Scientist: The target is holo-[acyl-carrier-protein] synthase from Bacilli: MIIGTGIDIVELSRIEKLMLKNERFEKKILTKTEYSKFLTLGNKRKVEYLAGRFSAKEAFVKAVGTGIGKSYSWHDIEILNDSSGKPYIKKKVNEQIHLSISHSQFYVVSQVIIERLSS

The starting antibody Fv is: VH: EVQLVESGGGVVQPGGSLRLSCVASGFTSGLSMYNWVRQAPGKGLEWVAFVITKTDIKYYAESVRGRFTISRDDSKNTVFLQMDSLRPEDTAIYYCAKNTFEYESNKIILKPEHWGQGTLVTVSS VL: QSALTQPASVSGSPGQSITISCTGTTSDVGRIENVSWYQQHPGKAPKAIIFDVSRRPSGISNRFSGSKFGNTASLTISGLQAEDEADYYCAAETKTSPRLFGGGTKVTVL

Predicted complex (target, then binder):
């Protein structure tokens, strides 16, 4: 049973501007593990990666029905990659969490579906 | 059936203003992109502006930046194009077109547009 | 002049196949992405016939096919019919514009 869904879209140019204006923006959004990966990326990939994590965390909060800063902070939500490179949200709830991150040259869209499996 | 209906076209002098409207009926879900596309007589298509619903994301072609303003009213499924400082080269049929978003293999895919029939804007003395 | 270059016209006889190209110079437009194709008959609104390079909307004949190699997209119309006579436009996402139309191609059925 699907119990929550969330979608978020972000402009890559907006993320790039925020990175330039605020030296600490990356560390505000990314966990230590995420930031370590971020540092290994080329400049274009850095913006795309950060936009993906930003929008994924926003989409997750929308799916659980709360805003960022009330029940979940940026660092409470961690996106990792599986062995095939597919991103997933590190499990924080008993329910199944499905994540997708999609991009173009201008945007990133993240979608989260929270599903309760019957026992 | 899904339909898009444009209105607000007409004849105006150079330097004048017009406000176009595009009303969508019969469909809404998720994010949508509303586009204004124009076609001058005997010429090709030009993407003028777009807005993504439920967001502040907007785009303007360089030829209209600073003169045209796109806006939306999601509650009425309506998109507007405010056209100021009009020039003879803005003379065209203005189409409203809608995309929806699909997501596949890490890509954003723009699902085919629904197009209105267009509204004519003529800028001349 | 569009930075996406199409031939001005292409012609073919009924039953033949024709191909329309749509090319962007990488220095001018970067990589072209999310390519779509539109058919427009005189006096009518454009109609999408291909999106995402090669996908057909519902109701579009499989005689229309799309492909992309490098920075050139192609629309192929097989089994050419009289009603295929129209103007055809490509559109793509480029480095400087989320949506840019090509200049258009007039298709004539001989």
């Amino acid at each position: 049973m699907i119990i929550g869904t969330g979608i978020d879209i972000v402009e890559l140019s907006r993320i790039e501007k925020l990175m330039l204006k605020n030296e600490r923006f990356e560390k505000k959004i990314l966990t230590k593990t995420e930031y370590s990966k971020f540092l290994t990326l080329g400049n274009k990939r850095k913006v795309e990666y950060l936009a993906g994590r930003f929008s994924a965390k926003e989409a997750f909060v929308k799916a659980v029905g709360t805003g960022i800063g009330k029940s979940y902070s940026w660092h409470d939500i961690e996106i990792l990659n599986d062995s095939s490179g597919k991103p997933y949200i590190k499990k924080k709830v008993n329910e199944q969490i499905h994540l997708s991150i999609s991009h173009s040259q201008f945007y990133v869209v993240s979608q989260v579906i929270i599903e309760r499996l019957s026992s | 059936e899904v339909q898009l209906v444009e209105s607000g076209g007409g004849v105006v002098q150079p330097g004048g203003s017009l406000r176009l409207s595009c009303v969508a009926s019969g469909f809404t879900s998720g994010l949508s992109m509303y586009n204004w596309v124009r076609q001058a007589p005997g010429k090709g298509l030009e993407w003028v502006a777009f807005v993504i619903t439920k967001t502040d994301i907007k785009y303007y072609a360089e030829s209209v930046r600073g003169r045209f303003t796109i806006s939306r009213d999601d509650s009425k499924n309506t998109v507007f194009l405010q056209m100021d400082s009009l020039r003879p080269e803005d003379t065209a049929i203005y189409y409203c077109a809608k995309n929806t978003f699909e997501y596949e293999s890490n890509k954003i895919i723009l699902k085919p547009e629904h197009w209105g029939q267009g509204t004519l804007v003529t800028v001349s003395s | 002049q569009s930075a996406l270059t199409q031939p001005a016209s292409v012609s073919g006889s009924p039953g033949q196949s024709i191909t329309i190209s749509c090319t962007g110079t990488t220095s001018d437009v970067g990589r072209i992405e999310n390519v779509s194709w539109y058919q427009q008959h005189p006096g009518k609104a454009p109609k999408a016939i291909i999106f995402d390079v090669s996908r057909r909307p519902s109701g579009i004949s499989n005689r229309f096919s799309g492909s992309k190699f490098g920075n050139t997209a192609s629309l192929t119309i097989s089994g050419l019919q009289a009603e295929d006579e129209a103007d055809y436009y490509c559109a793509a996402e480029t480095k400087t514009s989320p949506r840019l139309f090509g200049g258009g191609t007039k298709v004539t059925v001989l």

Numbering runs sequentially along each chain. Where do they meet?

Colleague: Heavy-chain loops cover target strands bearing Ile7, Ile9, Tyr107 and Val109, while light-chain loops hold the target's Gln105 and Phe106. All structures and binding effects here are computed, not measured.

Scientist: Say whether aspartate in place of heavy-chain Leu31 raises binding.

Colleague: It doesn't; predicted binding falls sharply. Leucine rests against target Ile7 and Ile9, where burying a charge is probably costly. The variant has no reliable pose.

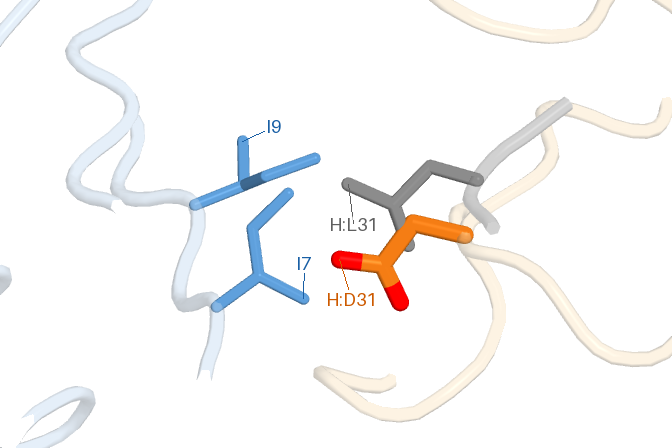
Aspartate in place of heavy-chain Leu31 near target Ile7 and Ile9, with the old side chain gray, the new orange and target residues blue. Here and below, any dashes link polar atoms that lie close in one sampled model; the text counts only contacts that most of the models share.

Scientist: Assume phenylalanine in place of heavy-chain Ile108 and tyrosine in place of light-chain Thr96. Is binding predicted to drop?

Colleague: Yes, steeply. The isoleucine lies along target Ser102 to Ser104 and Tyr107 to Val109, pairing backbones with His103; the threonine grazes target Phe106. Extra bulk may crowd either site, but no dependable structure emerges.

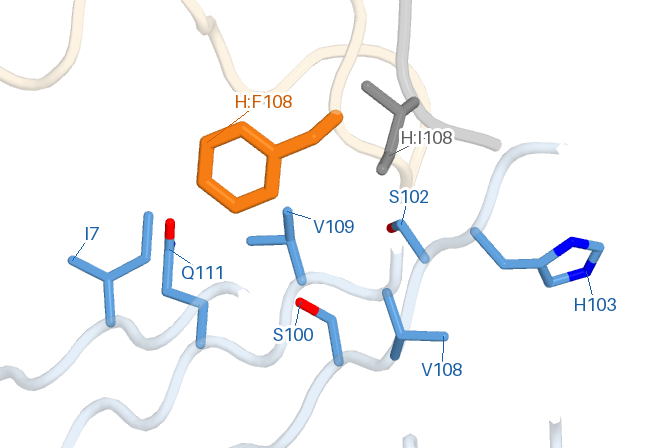
Phenylalanine in place of heavy-chain Ile108, overlaid on the earlier pose near target Ser102, His103 and Val109.

Scientist: Quick check on arginine in place of heavy-chain Thr55 and asparagine in place of light-chain Glu93: gain, loss, or wash?

Colleague: A large predicted loss, with the new contacts uncertain. The threonine only brushes target Ile9, whereas the glutamate hydrogen-bonds to target Gln105's backbone and side chain. Asparagine may fall short, though arginine could also be responsible.

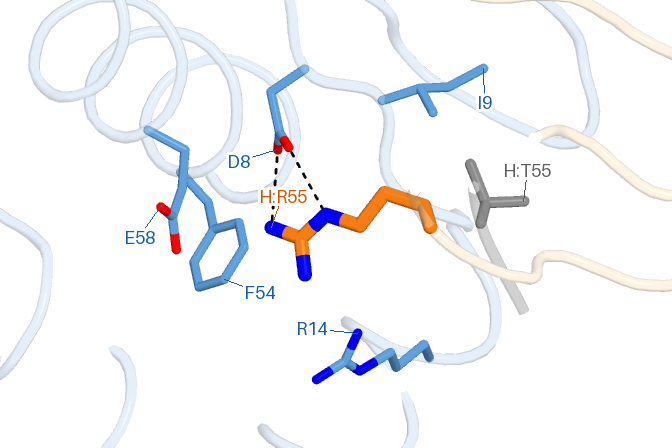
Arginine in place of heavy-chain Thr55 near target Asp8, Ile9 and Arg14.

Scientist: What do asparagine in place of light-chain Arg31 and aspartate in place of light-chain Glu33 do to affinity?

Colleague: They raise predicted affinity, and this becomes the working design. Asparagine keeps the backbone hydrogen bond to target Gln105, and the shorter aspartate hydrogen-bonds to Gln105 where glutamate only packed. Heavy-chain Tyr59 also gains a bond to target Glu11. These bonds may explain the gain, though neither mutation is isolated.

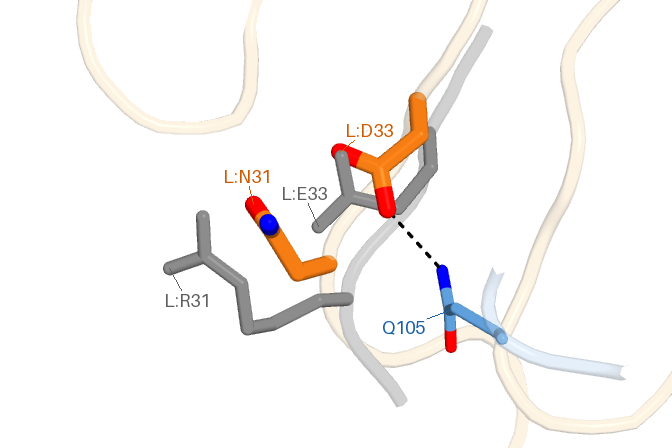
Asparagine and aspartate in place of light-chain Arg31 and Glu33 beside target Gln105.

Scientist: Does alanine in place of light-chain Thr96 outperform the working design?

Colleague: No, they are predicted to bind alike, so threonine stays. Both residues merely skim target Phe106, suggesting the hydroxyl adds little.

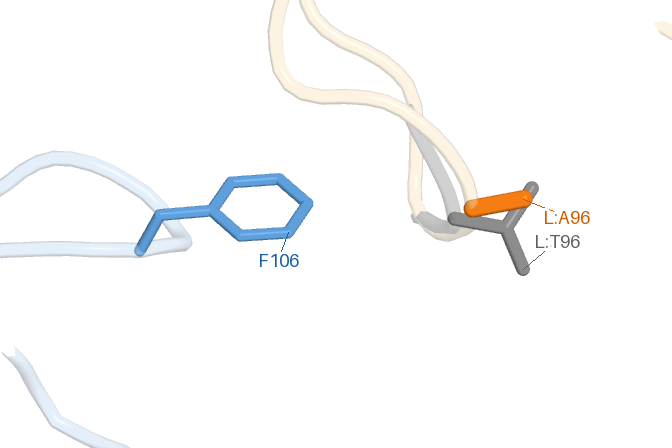
Alanine in place of light-chain Thr96 beside target Phe106.

Scientist: Is complex formation favoured or disfavoured by phenylalanine in place of heavy-chain Tyr59?

Colleague: Neither, by prediction, so tyrosine stays. Removing the hydroxyl loses the bond to target Glu11, and steady packing against Glu11 and Phe106 goes too. Those contacts seem dispensable, or offset by extra packing from heavy-chain Ile108.

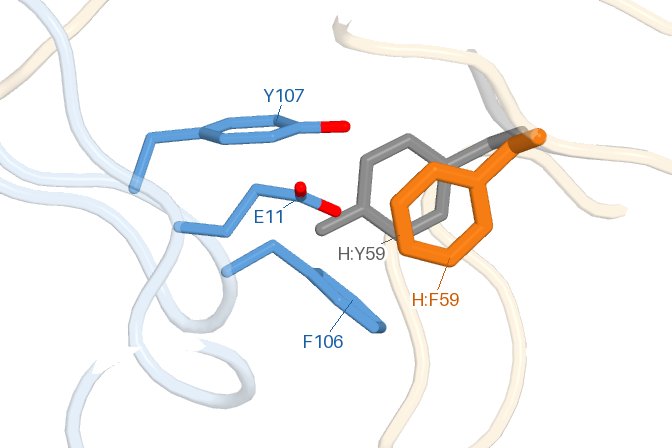
Phenylalanine in place of heavy-chain Tyr59 near target Glu11, Phe106 and Tyr107.

Scientist: Say whether methionine in place of light-chain Thr94 raises binding.

Colleague: It doesn't; predicted binding is flat, and threonine remains. Either residue hardly reaches target Gln105 and Phe106, so the longer side chain apparently finds nothing to grip.

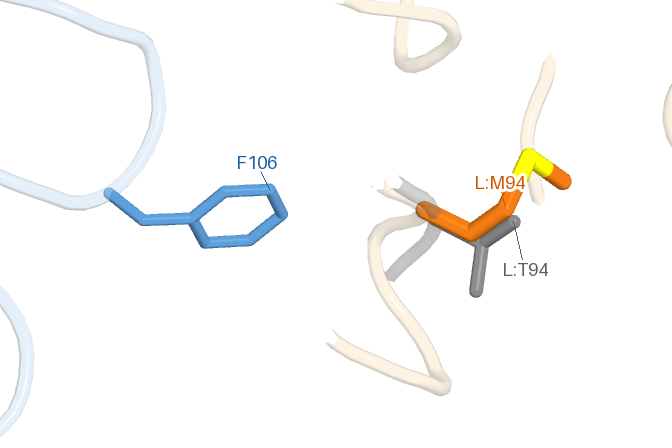
Methionine in place of light-chain Thr94 near target Phe106, with the old binder overlaid on the new pose.

Scientist: Assume leucine in place of heavy-chain Phe101 and valine in place of heavy-chain Ile108. Does binding drop?

Colleague: No, it's predicted to stay level, and neither is kept. Leucine gives up most of the ring's contact with target Tyr107 and Val109. Valine loses target Val109 but retains the His103 backbone bond, which may help explain the tolerance.

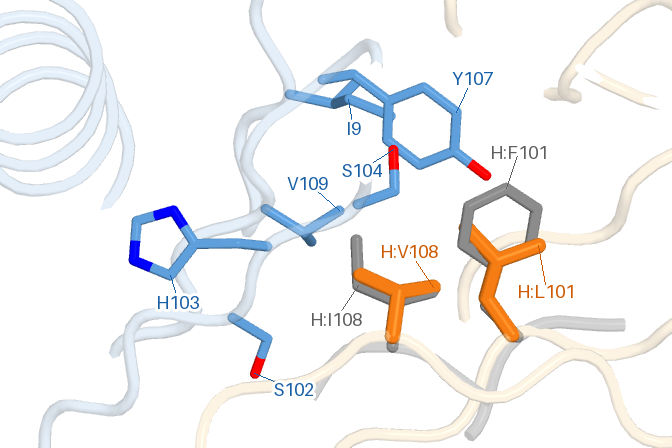
Leucine and valine in place of heavy-chain Phe101 and Ile108 near target His103, Tyr107 and Val109.

Scientist: Tyrosine in place of heavy-chain Thr55, with leucine in place of heavy-chain Ile108: gain, loss, or wash?

Colleague: A predicted wash, so neither carries forward. Tyrosine keeps contact with target Ile9 and adds hydrogen bonds to Asp8, Lys62 and the Ile7 backbone. Leucine's backbone bonds to target Ser100 and Ser102 instead of His103, which heavy-chain Asn106 also releases. Gains and losses may cancel.

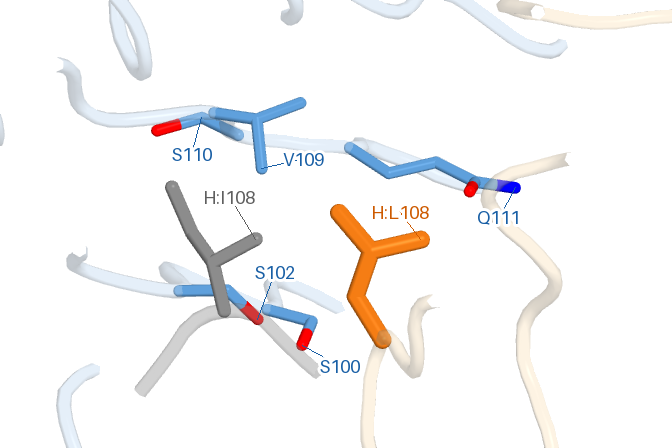
Leucine in place of heavy-chain Ile108 near target Ser100, Ser102 and Val109, with the old binder overlaid on the new pose.

Scientist: What do phenylalanine in place of heavy-chain Ile108 and asparagine in place of light-chain Thr94 do to affinity?

Colleague: They greatly lower predicted affinity. Asparagine stays peripheral, like threonine. Phenylalanine leaves target His103 and Tyr107 to lie against Ile7, Val109 and Gln111. Leucine shifts similarly without penalty, so the ring's bulk is suspect, although phenylalanine never appears alone.

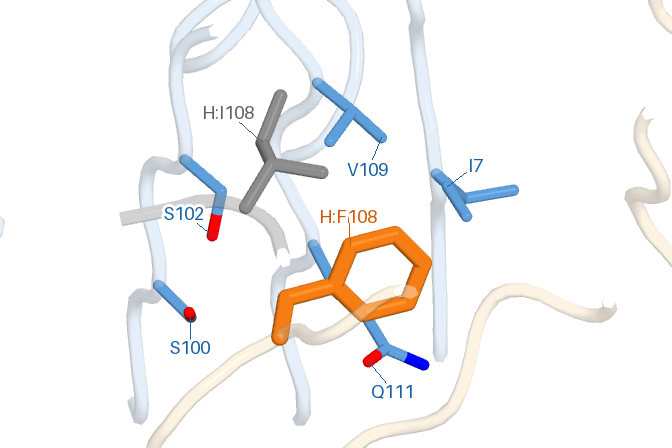
Phenylalanine in place of heavy-chain Ile108 near target Ile7, Val109 and Gln111, with the old binder overlaid on the new pose.

Scientist: Does tyrosine in place of light-chain Asn31, with isoleucine in place of light-chain Pro98, outperform the working design?

Colleague: No, it's predicted to underperform badly, with no trustworthy pose. The asparagine's backbone bonds to target Gln105, and proline sits against target Phe106. Added bulk or lost rigidity could disturb that fit.

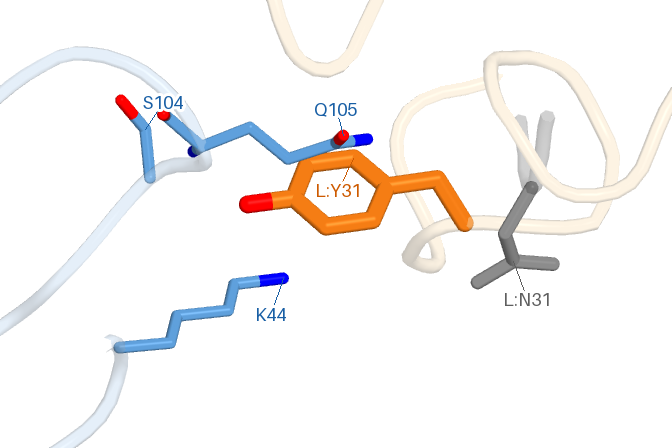
Tyrosine in place of light-chain Asn31, overlaid on the earlier pose near target Lys44, Ser104 and Gln105.

Scientist: Is complex formation favoured or disfavoured by valine in place of heavy-chain Tyr59 and proline in place of heavy-chain Ile108?

Colleague: Strongly disfavoured in the prediction, which settles on no clear arrangement. Proline lacks an amide hydrogen and may disrupt backbone pairing with target His103. Valine may also miss tyrosine's partners, target Glu11 and Phe106.

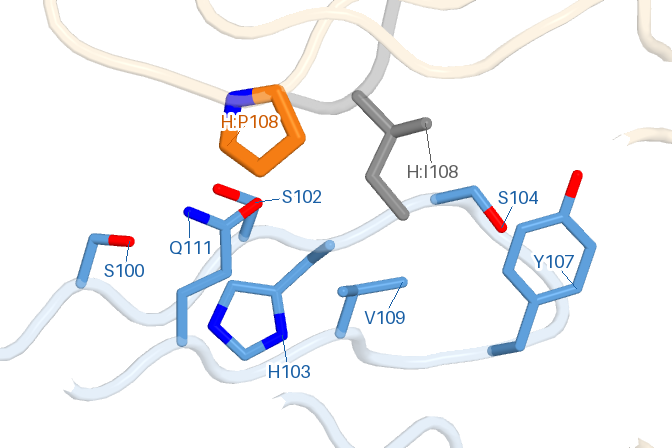
Proline in place of heavy-chain Ile108, overlaid on the earlier pose near target Ser102, His103 and Tyr107.

Scientist: Say whether glutamine in place of heavy-chain Leu31, with phenylalanine in place of heavy-chain Tyr59, raises binding.

Colleague: It doesn't; it lowers predicted binding. Glutamine still meets target Ile7 and Ile9, while phenylalanine touches target Glu11 without the hydrogen bond. Since phenylalanine alone is neutral, the likelier cause is polar glutamine on a hydrophobic patch.

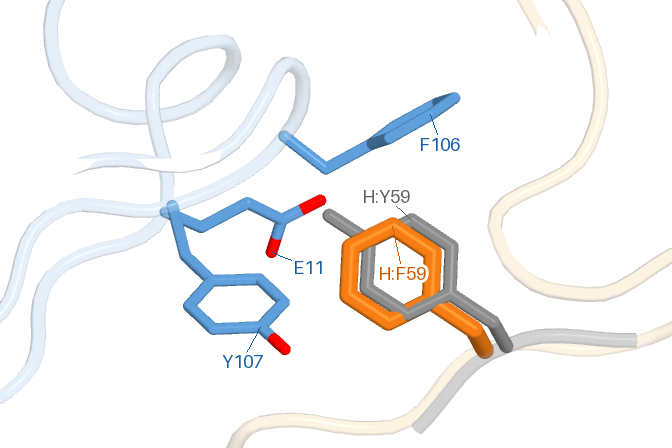
Phenylalanine in place of heavy-chain Tyr59 beside target Glu11, Phe106 and Tyr107.

Scientist: Assume histidine in place of light-chain Asn34. Is binding predicted to drop?

Colleague: No, it's predicted to rise, and histidine joins the working design. Asparagine makes no lasting contact, whereas the larger ring reaches target Ser104. Heavy-chain Ile108 also gains packing against target Ser100 and a backbone bond to Ser102, so the benefit may be partly indirect.

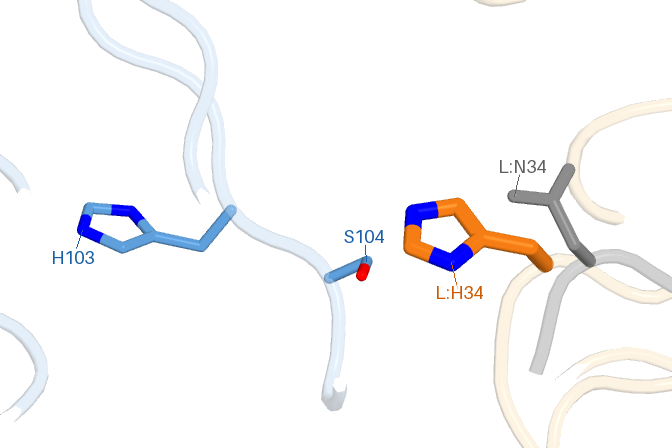
Histidine in place of light-chain Asn34 near target His103 and Ser104.

Scientist: Leucine in place of light-chain Asn31, with glutamine in place of light-chain Glu93: gain, loss, or wash?

Colleague: A large predicted loss. Both keep their bonds to target Gln105, but glutamine lacks glutamate's bond to target Ser104. Light-chain Asp33 loses its bond to target Gln105, and light-chain His34 leaves target Ser104. The carboxylate may organise this network, though leucine could share the blame.

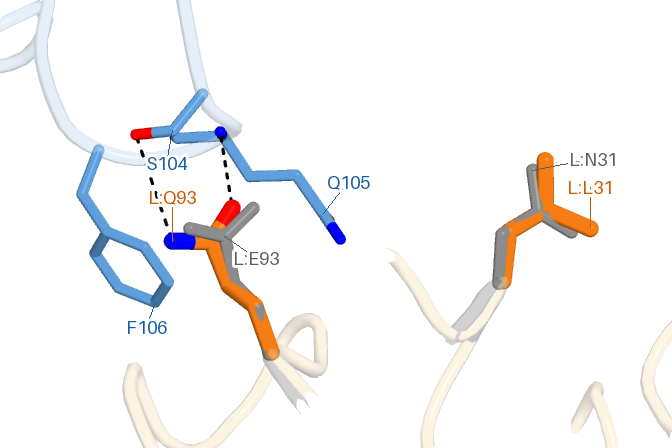
Leucine and glutamine in place of light-chain Asn31 and Glu93 near target Ser104, Gln105 and Phe106.

Scientist: What do proline in place of heavy-chain Glu113 and methionine in place of light-chain Arg99 do to affinity?

Colleague: They raise predicted affinity, and both are kept. Neither position steadily touches the target before or after, so direct contacts don't explain it. The loops may settle differently: heavy-chain Ile108 gains target Ile7 and a backbone bond to Ser100, while light-chain His34 loses target Ser104.

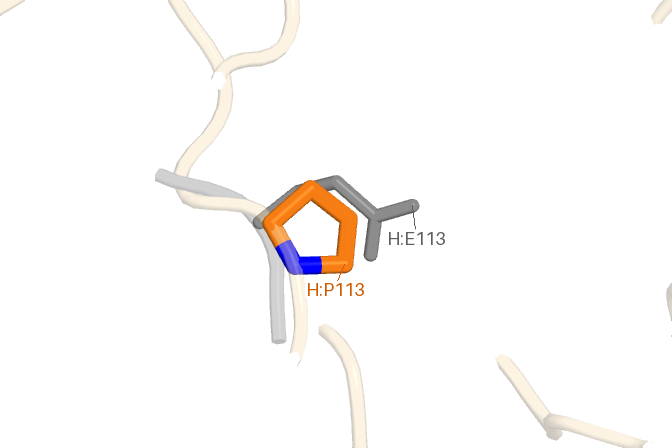
Proline in place of heavy-chain Glu113, with no target residue close enough to draw.

Scientist: Which design is best overall?

Colleague: That one, predicted to bind far better than the start. It carries light-chain Asn31, Asp33, His34 and Met99, plus heavy-chain Pro113: VH: EVQLVESGGGVVQPGGSLRLSCVASGFTSGLSMYNWVRQAPGKGLEWVAFVITKTDIKYYAESVRGRFTISRDDSKNTVFLQMDSLRPEDTAIYYCAKNTFEYESNKIILKPPHWGQGTLVTVSS VL: QSALTQPASVSGSPGQSITISCTGTTSDVGNIDHVSWYQQHPGKAPKAIIFDVSRRPSGISNRFSGSKFGNTASLTISGLQAEDEADYYCAAETKTSPMLFGGGTKVTVL

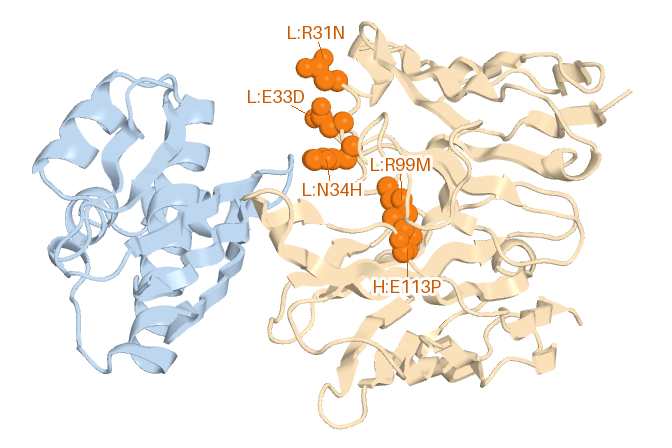
The final complex, with the target pale blue, the binder pale orange and side chains that differ from the start as orange spheres.

Scientist: What does this target want from a binder?

Colleague: The predictions favour hydrophobic cover for target Ile7, Ile9, Tyr107 and Val109, supplied by residues including heavy-chain Leu31, Phe101 and Ile108. Heavy-chain position 108 suits an aliphatic side chain with a backbone free to hydrogen-bond. Around target Ser104 to Phe106, they favour light-chain Glu93 and Pro98, the short polar pair of light-chain Asn31 and Asp33, and light-chain His34. Mutations outside the contact surface can help too.

They argue against charged or polar residues at heavy-chain position 31. Less certainly, since the evidence comes from paired mutations, they disfavour phenylalanine or proline at heavy-chain position 108, bulky hydrophobic residues at light-chain position 31, and replacing light-chain Glu93 or Pro98.